# Side-chain replacements in a minibinder against a bacteriocin immunity protein

The target is a bacteriocin immunity protein from Lacticaseibacillus.

Target sequence: MDISKKLSEQQQSVSDLIHELYNCLAQADDPKTKDIRESLMRAYQHIGQRDPVVVANKLANYLHFTGYNEKIKFTESELELITQISQIGQHAGLNGSYRAWYGDKSQF

Starting binder sequence: SREIVEKAVEKGLEYIDAGDDDGIEKLVEELVKSGYFDAFLELADKLAREGRDNELYKLARMAFNAYQKIQERQ

Folding the sequences together gives this model.
Amino acid sequence: MDISKKLSEQQQSVSDLIHELYNCLAQADDPKTKDIRESLMRAYQHIGQRDPVVVANKLANYLHFTGYNEKIKFTESELELITQISQIGQHAGLNGSYRAWYGDKSQF
Amino acid sequence: SREIVEKAVEKGLEYIDAGDDDGIEKLVEELVKSGYFDAFLELADKLAREGRDNELYKLARMAFNAYQKIQERQ
Repeated sequence: MDISKKLSEQQQSVSDLIHELYNCLAQADDPKTKDIRESLMRAYQHIGQRDPVVVANKLANYLHFTGYNEKIKFTESELELITQISQIGQHAGLNGSYRAWYGDKSQF
Repeated sequence: SREIVEKAVEKGLEYIDAGDDDGIEKLVEELVKSGYFDAFLELADKLAREGRDNELYKLARMAFNAYQKIQERQ
């Protein structure tokens, strides 16, 4: 049995995207992305206990608000990863999640 | 100025209420180019307080994309 199967396939897909995005941002080590990197790490650590579509939705919303508000220019590779997370998250149908854009890391 | 922010928020709500995605996109591009980030934050805050989460997330994505696009050209 392939050990990569202990997460659901969608949990694994979201986990992989989070991991790749974290690595890109950590290598650049830009202080502007510190809060984003911490949120990605929390989401990565908790993905096995969470609905991956909900995580992707909350993460994408957080990334869009924080990236805009902090005036962060992402590389093309980083933008592609953010877009993929956003596409997964668009199926979540969340209501009333006001705190996603204020940088509340506890949501992850 | 405060008057510009208030007019932008009012216009943004009109576009959002009408479902005029082209209007929203153009407004967001203008706000990004002009540096009126406060207008975006006030509009987003109004949508959040009214529980209009789908419109809020769409607005945030459009603002993010507009910002990245304009930065790419500069």

Every structure and binding effect here is a computer prediction, not a measurement.

## Round 1: A60F

Q: With the starting binder as the parent sequence, what does A60F, an added ring on helix 4, do?

A: The replacement is predicted to be neutral and is not kept. Binder A60 touches target F65, while phenylalanine also reaches target N61 and Y102. More contact does not automatically bring an advantage.

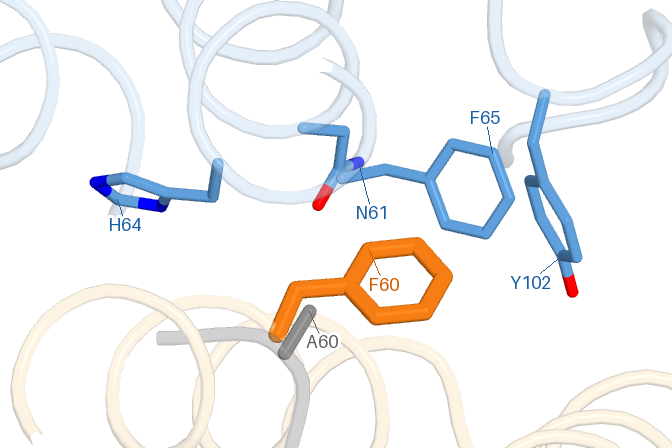
A60F beside target N61, H64, F65 and Y102, with the old side chain gray, the new one orange and target residues blue. These views use one predicted model apiece and draw its polar contacts as dashes; a bond that most other predictions lack is treated as absent in the text.

## Round 2: A44L/F64R

Q: What if A44L/F64R enlarges a side chain on binder helix 3 and adds a charge to helix 4?

A: Predicted affinity decreases sharply. Binder A44 only grazes target F65, but binder F64 nestles among target H64, G67, F74, L79 and I82. The variant cannot be placed reliably. Arginine probably suits that largely nonpolar pocket poorly, though A44L may contribute.

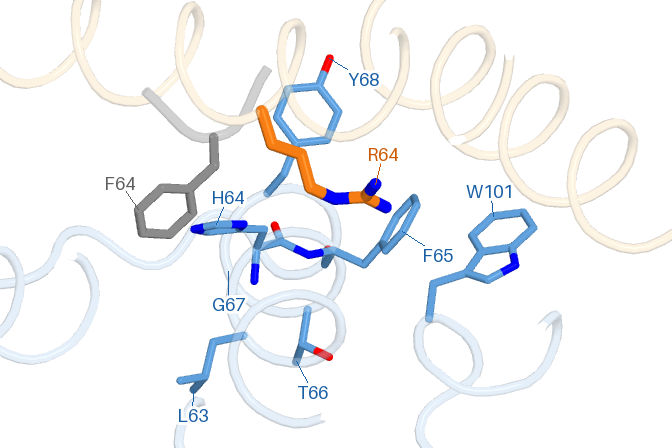
F64R overlaid on the parent's pose, near target L63, H64, G67 and Y68.

## Round 3: F64Y

Q: How much does the single hydroxyl added by F64Y matter?

A: It is predicted to be strongly deleterious. Phenylalanine fits against target F74, L79 and I82, whereas tyrosine yields no dependable pose. The pocket may lack room or a hydrogen-bond partner for the hydroxyl.

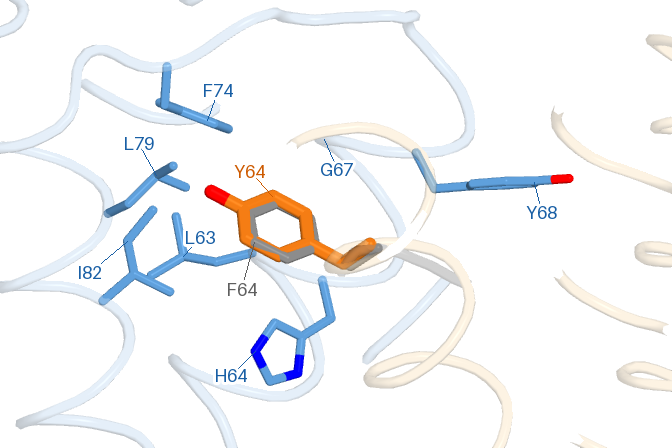
F64Y overlaid on the parent's pose, among target H64, F74, L79 and I82.

## Round 4: R61F/F64Q

Q: What happens when R61F/F64Q moves the phenylalanine one helical turn earlier, leaving glutamine behind?

A: The variant is far less likely to bind, by the model. Binder R61 and F64 both lie against target H64 in the parent, but the new contacts are uncertain. A ring nearby apparently cannot stand in for one inside the pocket.

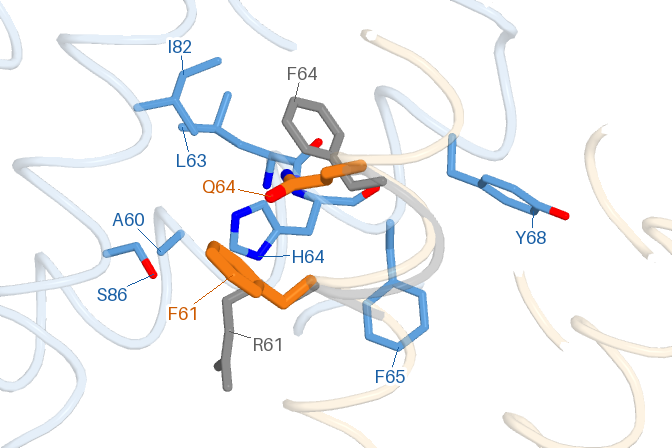
R61F/F64Q overlaid on the parent's pose, near target H64, I82 and S86.

## Round 5: R61F/Q68M

Q: How does R61F/Q68M fare, making two polar positions on helix 4 hydrophobic?

A: The pair is predicted to impair binding severely, and no trustworthy pose emerges. In the parent, R61 meets target H64, and Q68 hydrogen-bonds to the backbone of target I72 and F74. Methionine cannot reproduce those bonds, a plausible cause, although neither replacement is tested alone.

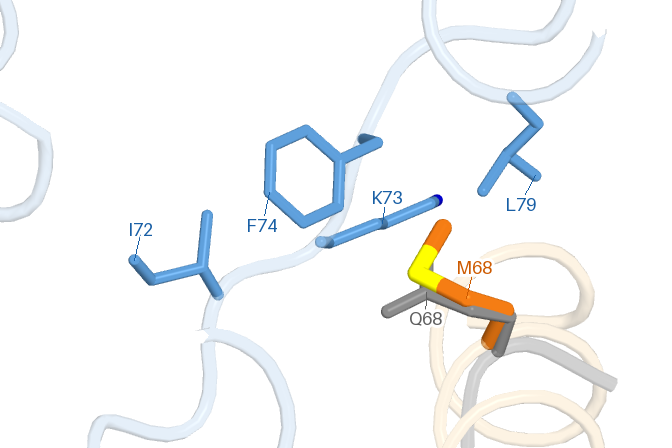
Q68M overlaid on the parent's pose, beside target I72, K73, F74 and L79.

## Round 6: R61Q

Q: And R61Q, which removes a charge but stays polar?

A: Predicted affinity decreases. Glutamine still rests on target H64, and binder Y57 even gains a hydrogen bond to the backbone of target S86, so the contacts do not explain the decline.

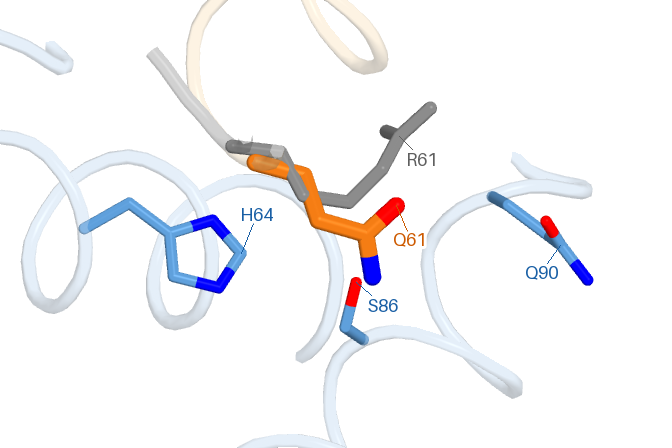
R61Q with target H64, S86 and Q90.

## Round 7: A60W

Q: What does A60W do by introducing the largest side chain?

A: It is predicted to be deleterious. Alanine sits against target F65, but the tryptophan variant has no reliable placement. Since phenylalanine is tolerated, the double ring may exceed the available space.

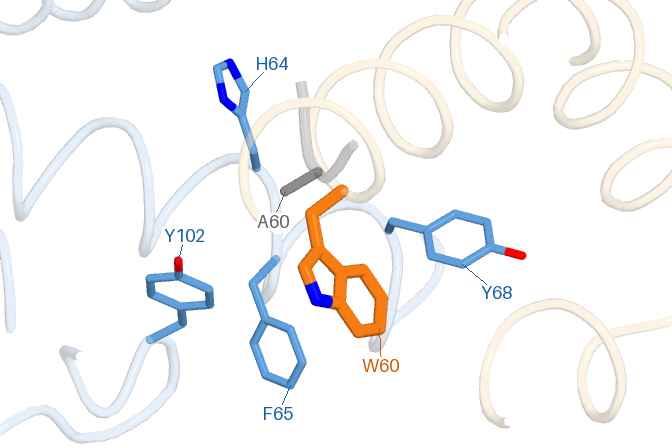
A60W with target H64, F65, Y68 and Y102.

## Round 8: Q71I

Q: Near the end of helix 4, Q71I trades an amide for a branched hydrocarbon. What follows?

A: The modelled interface improves, and this variant becomes the parent sequence. Both side chains lean on target K73, and isoleucine may better match the lysine's nonpolar stem. Binder A44 and Y57 gain contacts too, but the same gains accompany R61Q, so they are unlikely to be the whole explanation.

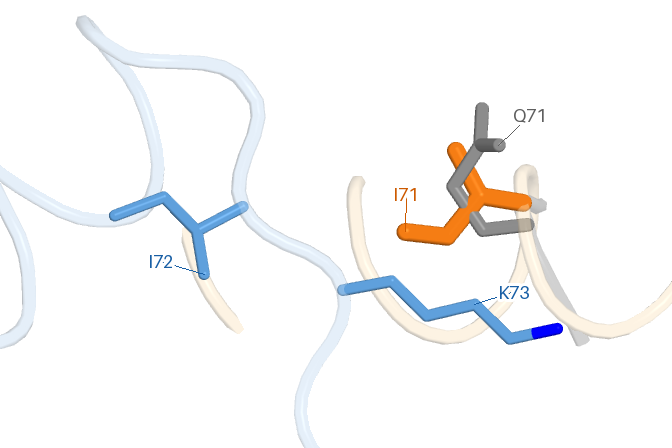
Q71I beside target I72 and K73.

## Round 9: F64Y

Q: How does F64Y behave now that the binder carries I71?

A: Predicted affinity again decreases steeply. The snug fit of phenylalanine against target F74, L79 and I82 gives way to an uncertain pose. The same result in two backgrounds suggests that the pocket itself disfavors the hydroxyl.

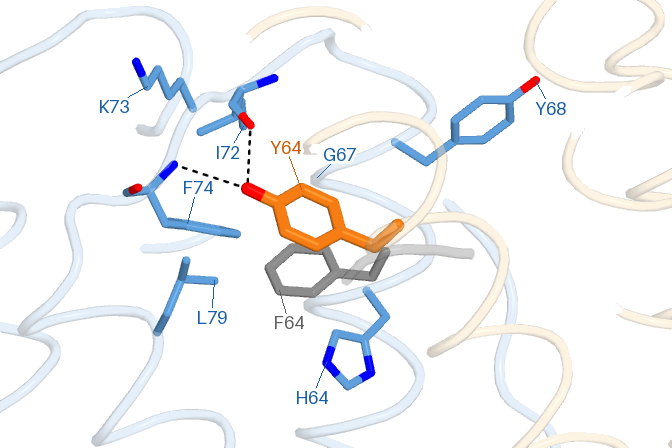
F64Y with target H64, G67, F74 and L79.

## Round 10: F37Q/E72A

Q: What comes of F37Q/E72A, which removes a ring from helix 3 and a charge from helix 4?

A: The pair is predicted to be beneficial and joins the parent sequence. Binder F37 lies against target Y68 and K71, whereas Q37 hydrogen-bonds to target K71 and to both the side chain and backbone of target N69. An amide seems well matched to this polar patch. Binder position 72 has no lasting contact before or after, yet its contribution cannot be excluded.

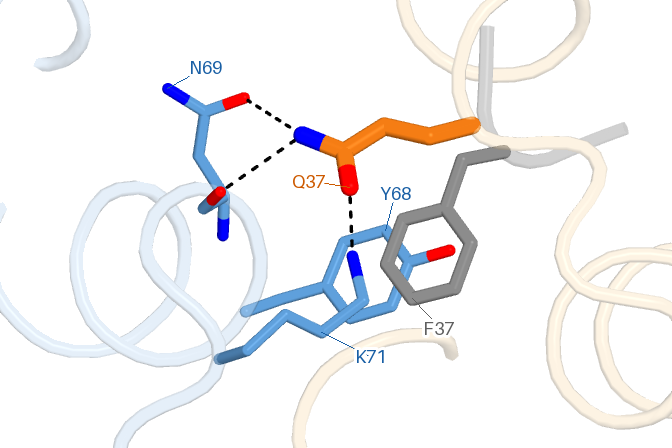
F37Q with target Y68, N69 and K71.

## Round 11: F64R/Q68N

Q: What if F64R/Q68N combines an arginine with a shorter amide on helix 4?

A: The modelled interface deteriorates greatly, and the binder sits differently. Its R64 lies outside the pocket, against target F65, N69 and Y102. Its N68 merely brushes target Y102, without glutamine's bonds to the backbone of target I72 and F74. The original pair probably helps set the binder's orientation.

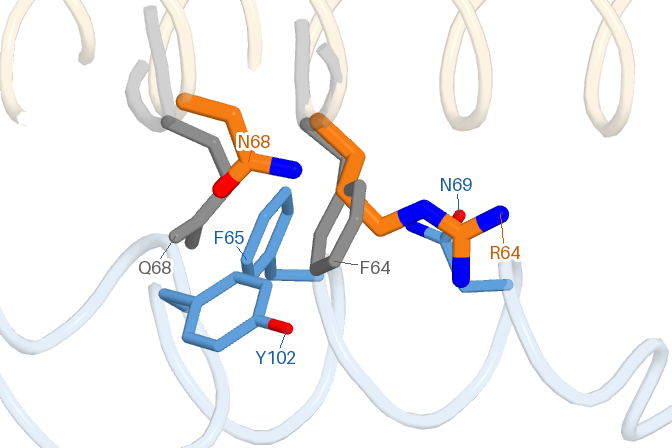
F64R/Q68N, with the parent overlaid on the variant's pose, near target F65, N69 and Y102.

## Round 12: A63V/F64I

Q: A63V/F64I keeps two neighbors hydrophobic but changes their shapes. How does the model respond?

A: It finds binding much less likely. The pose shifts: binder position 63 moves from target Y68 to F65, and binder I64 meets target F65 and N69 instead of the pocket. Hydrophobicity alone seems insufficient, though either replacement could drive the shift.

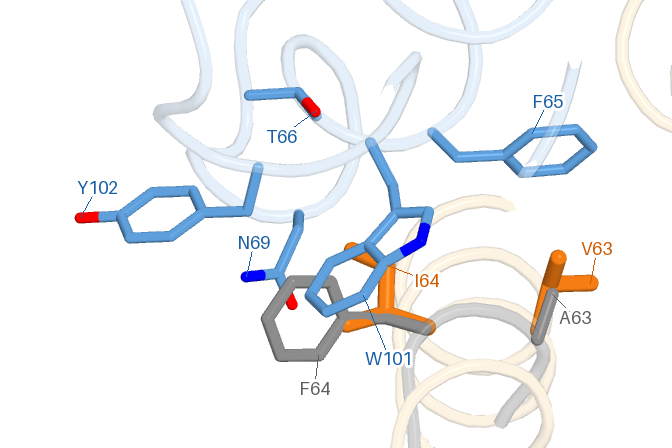
A63V/F64I, with the parent overlaid on the variant's pose, near target F65, T66 and N69.

## Round 13: R61S

Q: What is the effect of R61S, from a long side chain to a small polar one?

A: It is predicted to impair binding. Serine hardly reaches target H64, where arginine rests, and binder Q37 loses hydrogen bonds to target K71 and the N69 backbone. Since glutamine also falls short, arginine's full length or charge may matter.

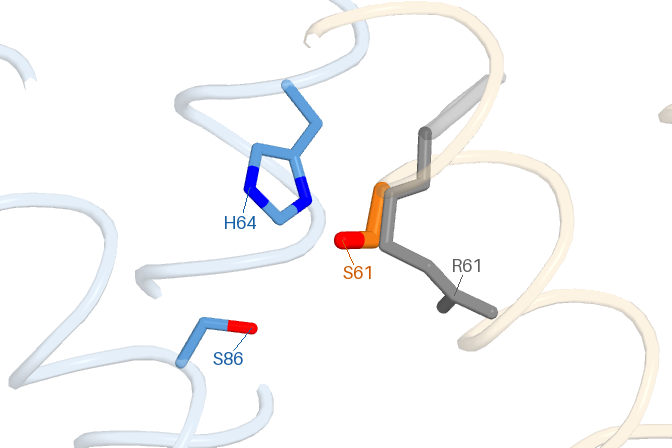
R61S with target H64 and S86.

## Round 14: I24L/A60F

Q: What happens with I24L/A60F, pairing an isomer swap on helix 2 with a ring on helix 4?

A: Predicted affinity increases, and both replacements enter the parent sequence. Where alanine meets only target F65, binder F60 also touches target N61, H64 and Y102. Binder position 24 makes no persistent target contact either way. The broader packing may help, but A60F alone is neutral in round 1, so I24L or the replacements already kept may matter too.

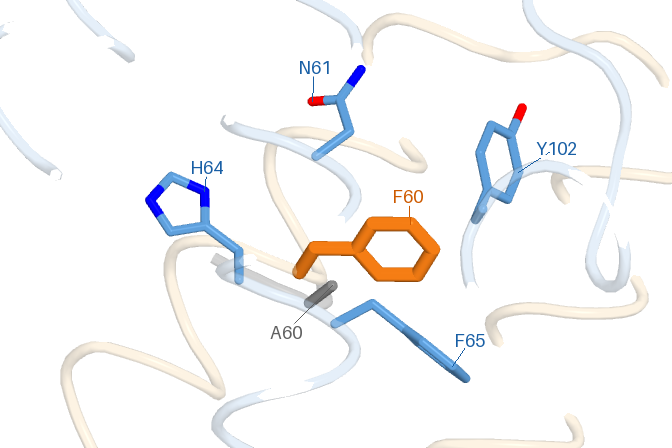
A60F among target N61, H64, F65 and Y102.

## Round 15: F60L/F64Q

Q: How does the binder do when F60L/F64Q exchanges two rings for smaller side chains?

A: The pair is predicted to be highly deleterious. Binder L60 loses target H64 but retains the ring's other partners. Binder Q64 keeps target H64 and F74 while losing L63, G67, L79 and I82. The underfilled pocket looks the likelier cause.

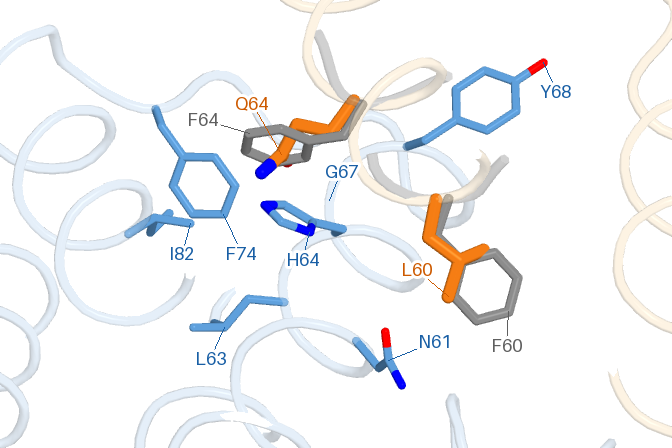
F60L/F64Q with target N61, L63, H64, F74 and I82.

## Round 16: F60K/Q68N

Q: What about F60K/Q68N, which adds a positive charge and shortens an amide?

A: Binding becomes far less likely, by the model, with no convincing pose. Lysine may be a poor substitute for a ring between target F65 and Y102, and asparagine may not reach the backbone of target I72 and F74. These effects cannot be separated here.

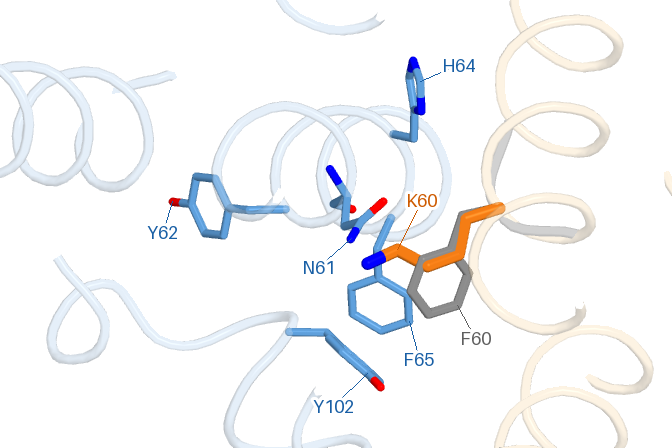
F60K overlaid on the parent's pose, near target N61, H64, F65 and Y102.

## Round 17: F40W/Y57N

Q: F40W/Y57N enlarges an aromatic on helix 3 and removes one from helix 4. What is the net result?

A: The modelled interface deteriorates markedly. Binder F40 touches target F65 and Y68, while W40 keeps only Y68, adding a hydrogen bond to it. Binder N57 hydrogen-bonds to target N61 but lacks tyrosine's contact with target Y102. The new bonds apparently cannot offset the lost packing and the bonds that binder Q37 also gives up.

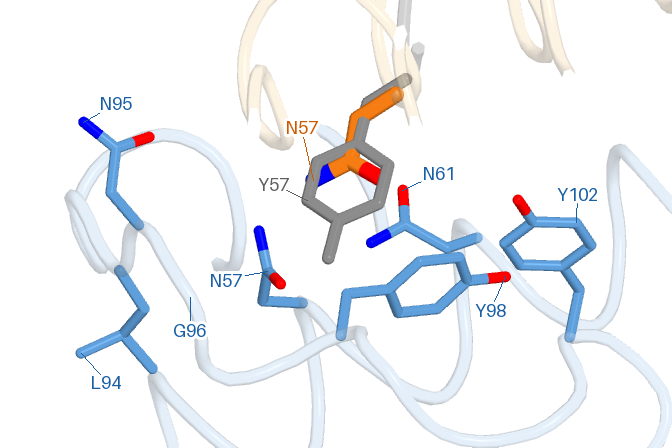
Y57N with target N61, G96, Y98 and Y102.

## Round 18: Y67A

Q: What does Y67A do by trimming a helix 4 side chain to a methyl group?

A: Predicted affinity decreases greatly. Binder Y67 lies against target Y68 and K71 and hydrogen-bonds to the latter's backbone, whereas alanine retains only target Y68. Binder Q37 and F40 also lose contacts, suggesting that the tyrosine steadies the neighboring helix on the target.

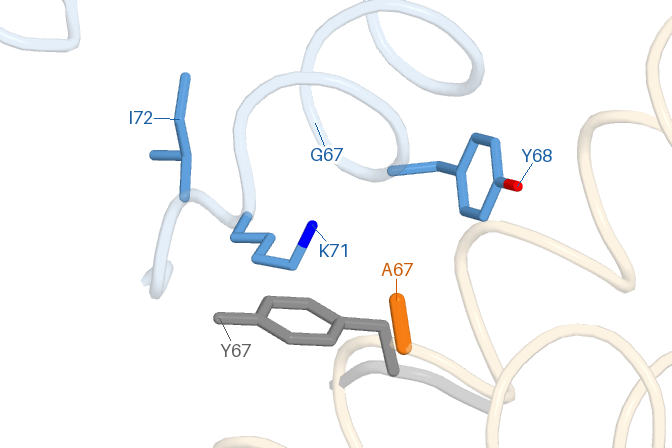
Y67A with target G67, Y68, K71 and I72.

## Round 19: Y57V

Q: How does Y57V fare, with a short branched side chain in place of a ring?

A: It is predicted to impair binding, so the parent sequence stands. Valine keeps target N61 but loses Y102, and binder D53 no longer rests against target G96. Tyrosine's reach probably helps span this surface.

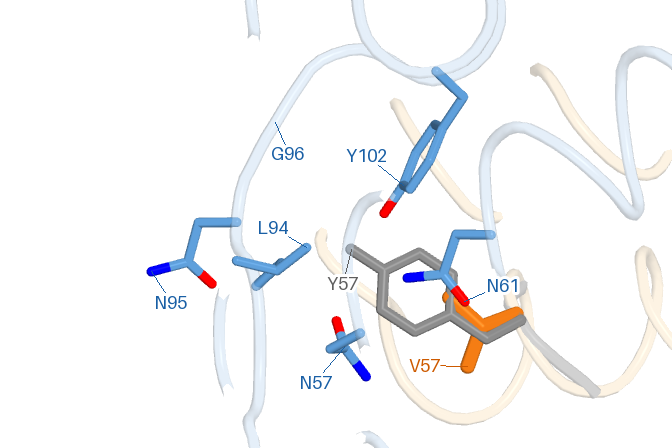
Y57V with target N61, G96 and Y102.

## I24L/F37Q/A60F/Q71I/E72A

The best design in the series is that of round 14, which by the model is far more likely to bind than the starting binder.

Final sequence: SREIVEKAVEKGLEYIDAGDDDGLEKLVEELVKSGYQDAFLELADKLAREGRDNELYKLFRMAFNAYQKIIARQ

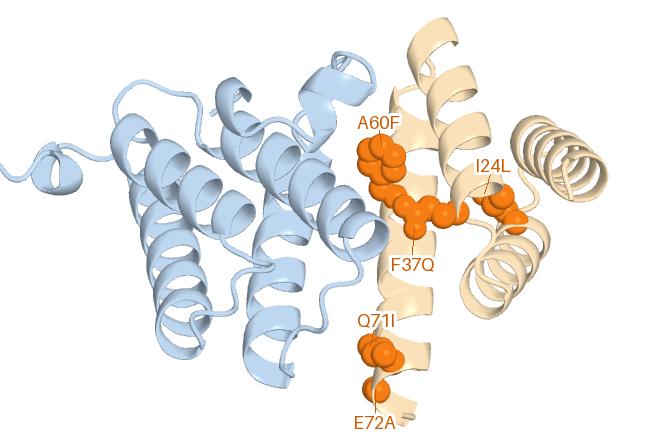
The whole final complex, with the target pale blue, the binder pale orange and side chains that differ from the start as orange spheres.

## What this target wants from a binder

The predictions favor an interface carried mainly by binder helix 4, with F64 in the pocket formed by target L63, H64, G67, F74, L79 and I82. Every variant that alters this phenylalanine fares far worse, even with tyrosine.

Around it, they favor binder Y67 against target Y68 and K71, binder Y57 spanning target N61 and Y102, binder R61 on target H64, and a nonpolar binder I71 on target K73. With support only from paired replacements, they also favor phenylalanine at binder positions 40 and 60, around target F65, and glutamine at binder positions 37 and 68, where the target offers hydrogen-bond partners.

They argue against polar or charged groups at binder position 64, tryptophan at 60, and shorter side chains at 57, 61 and 67.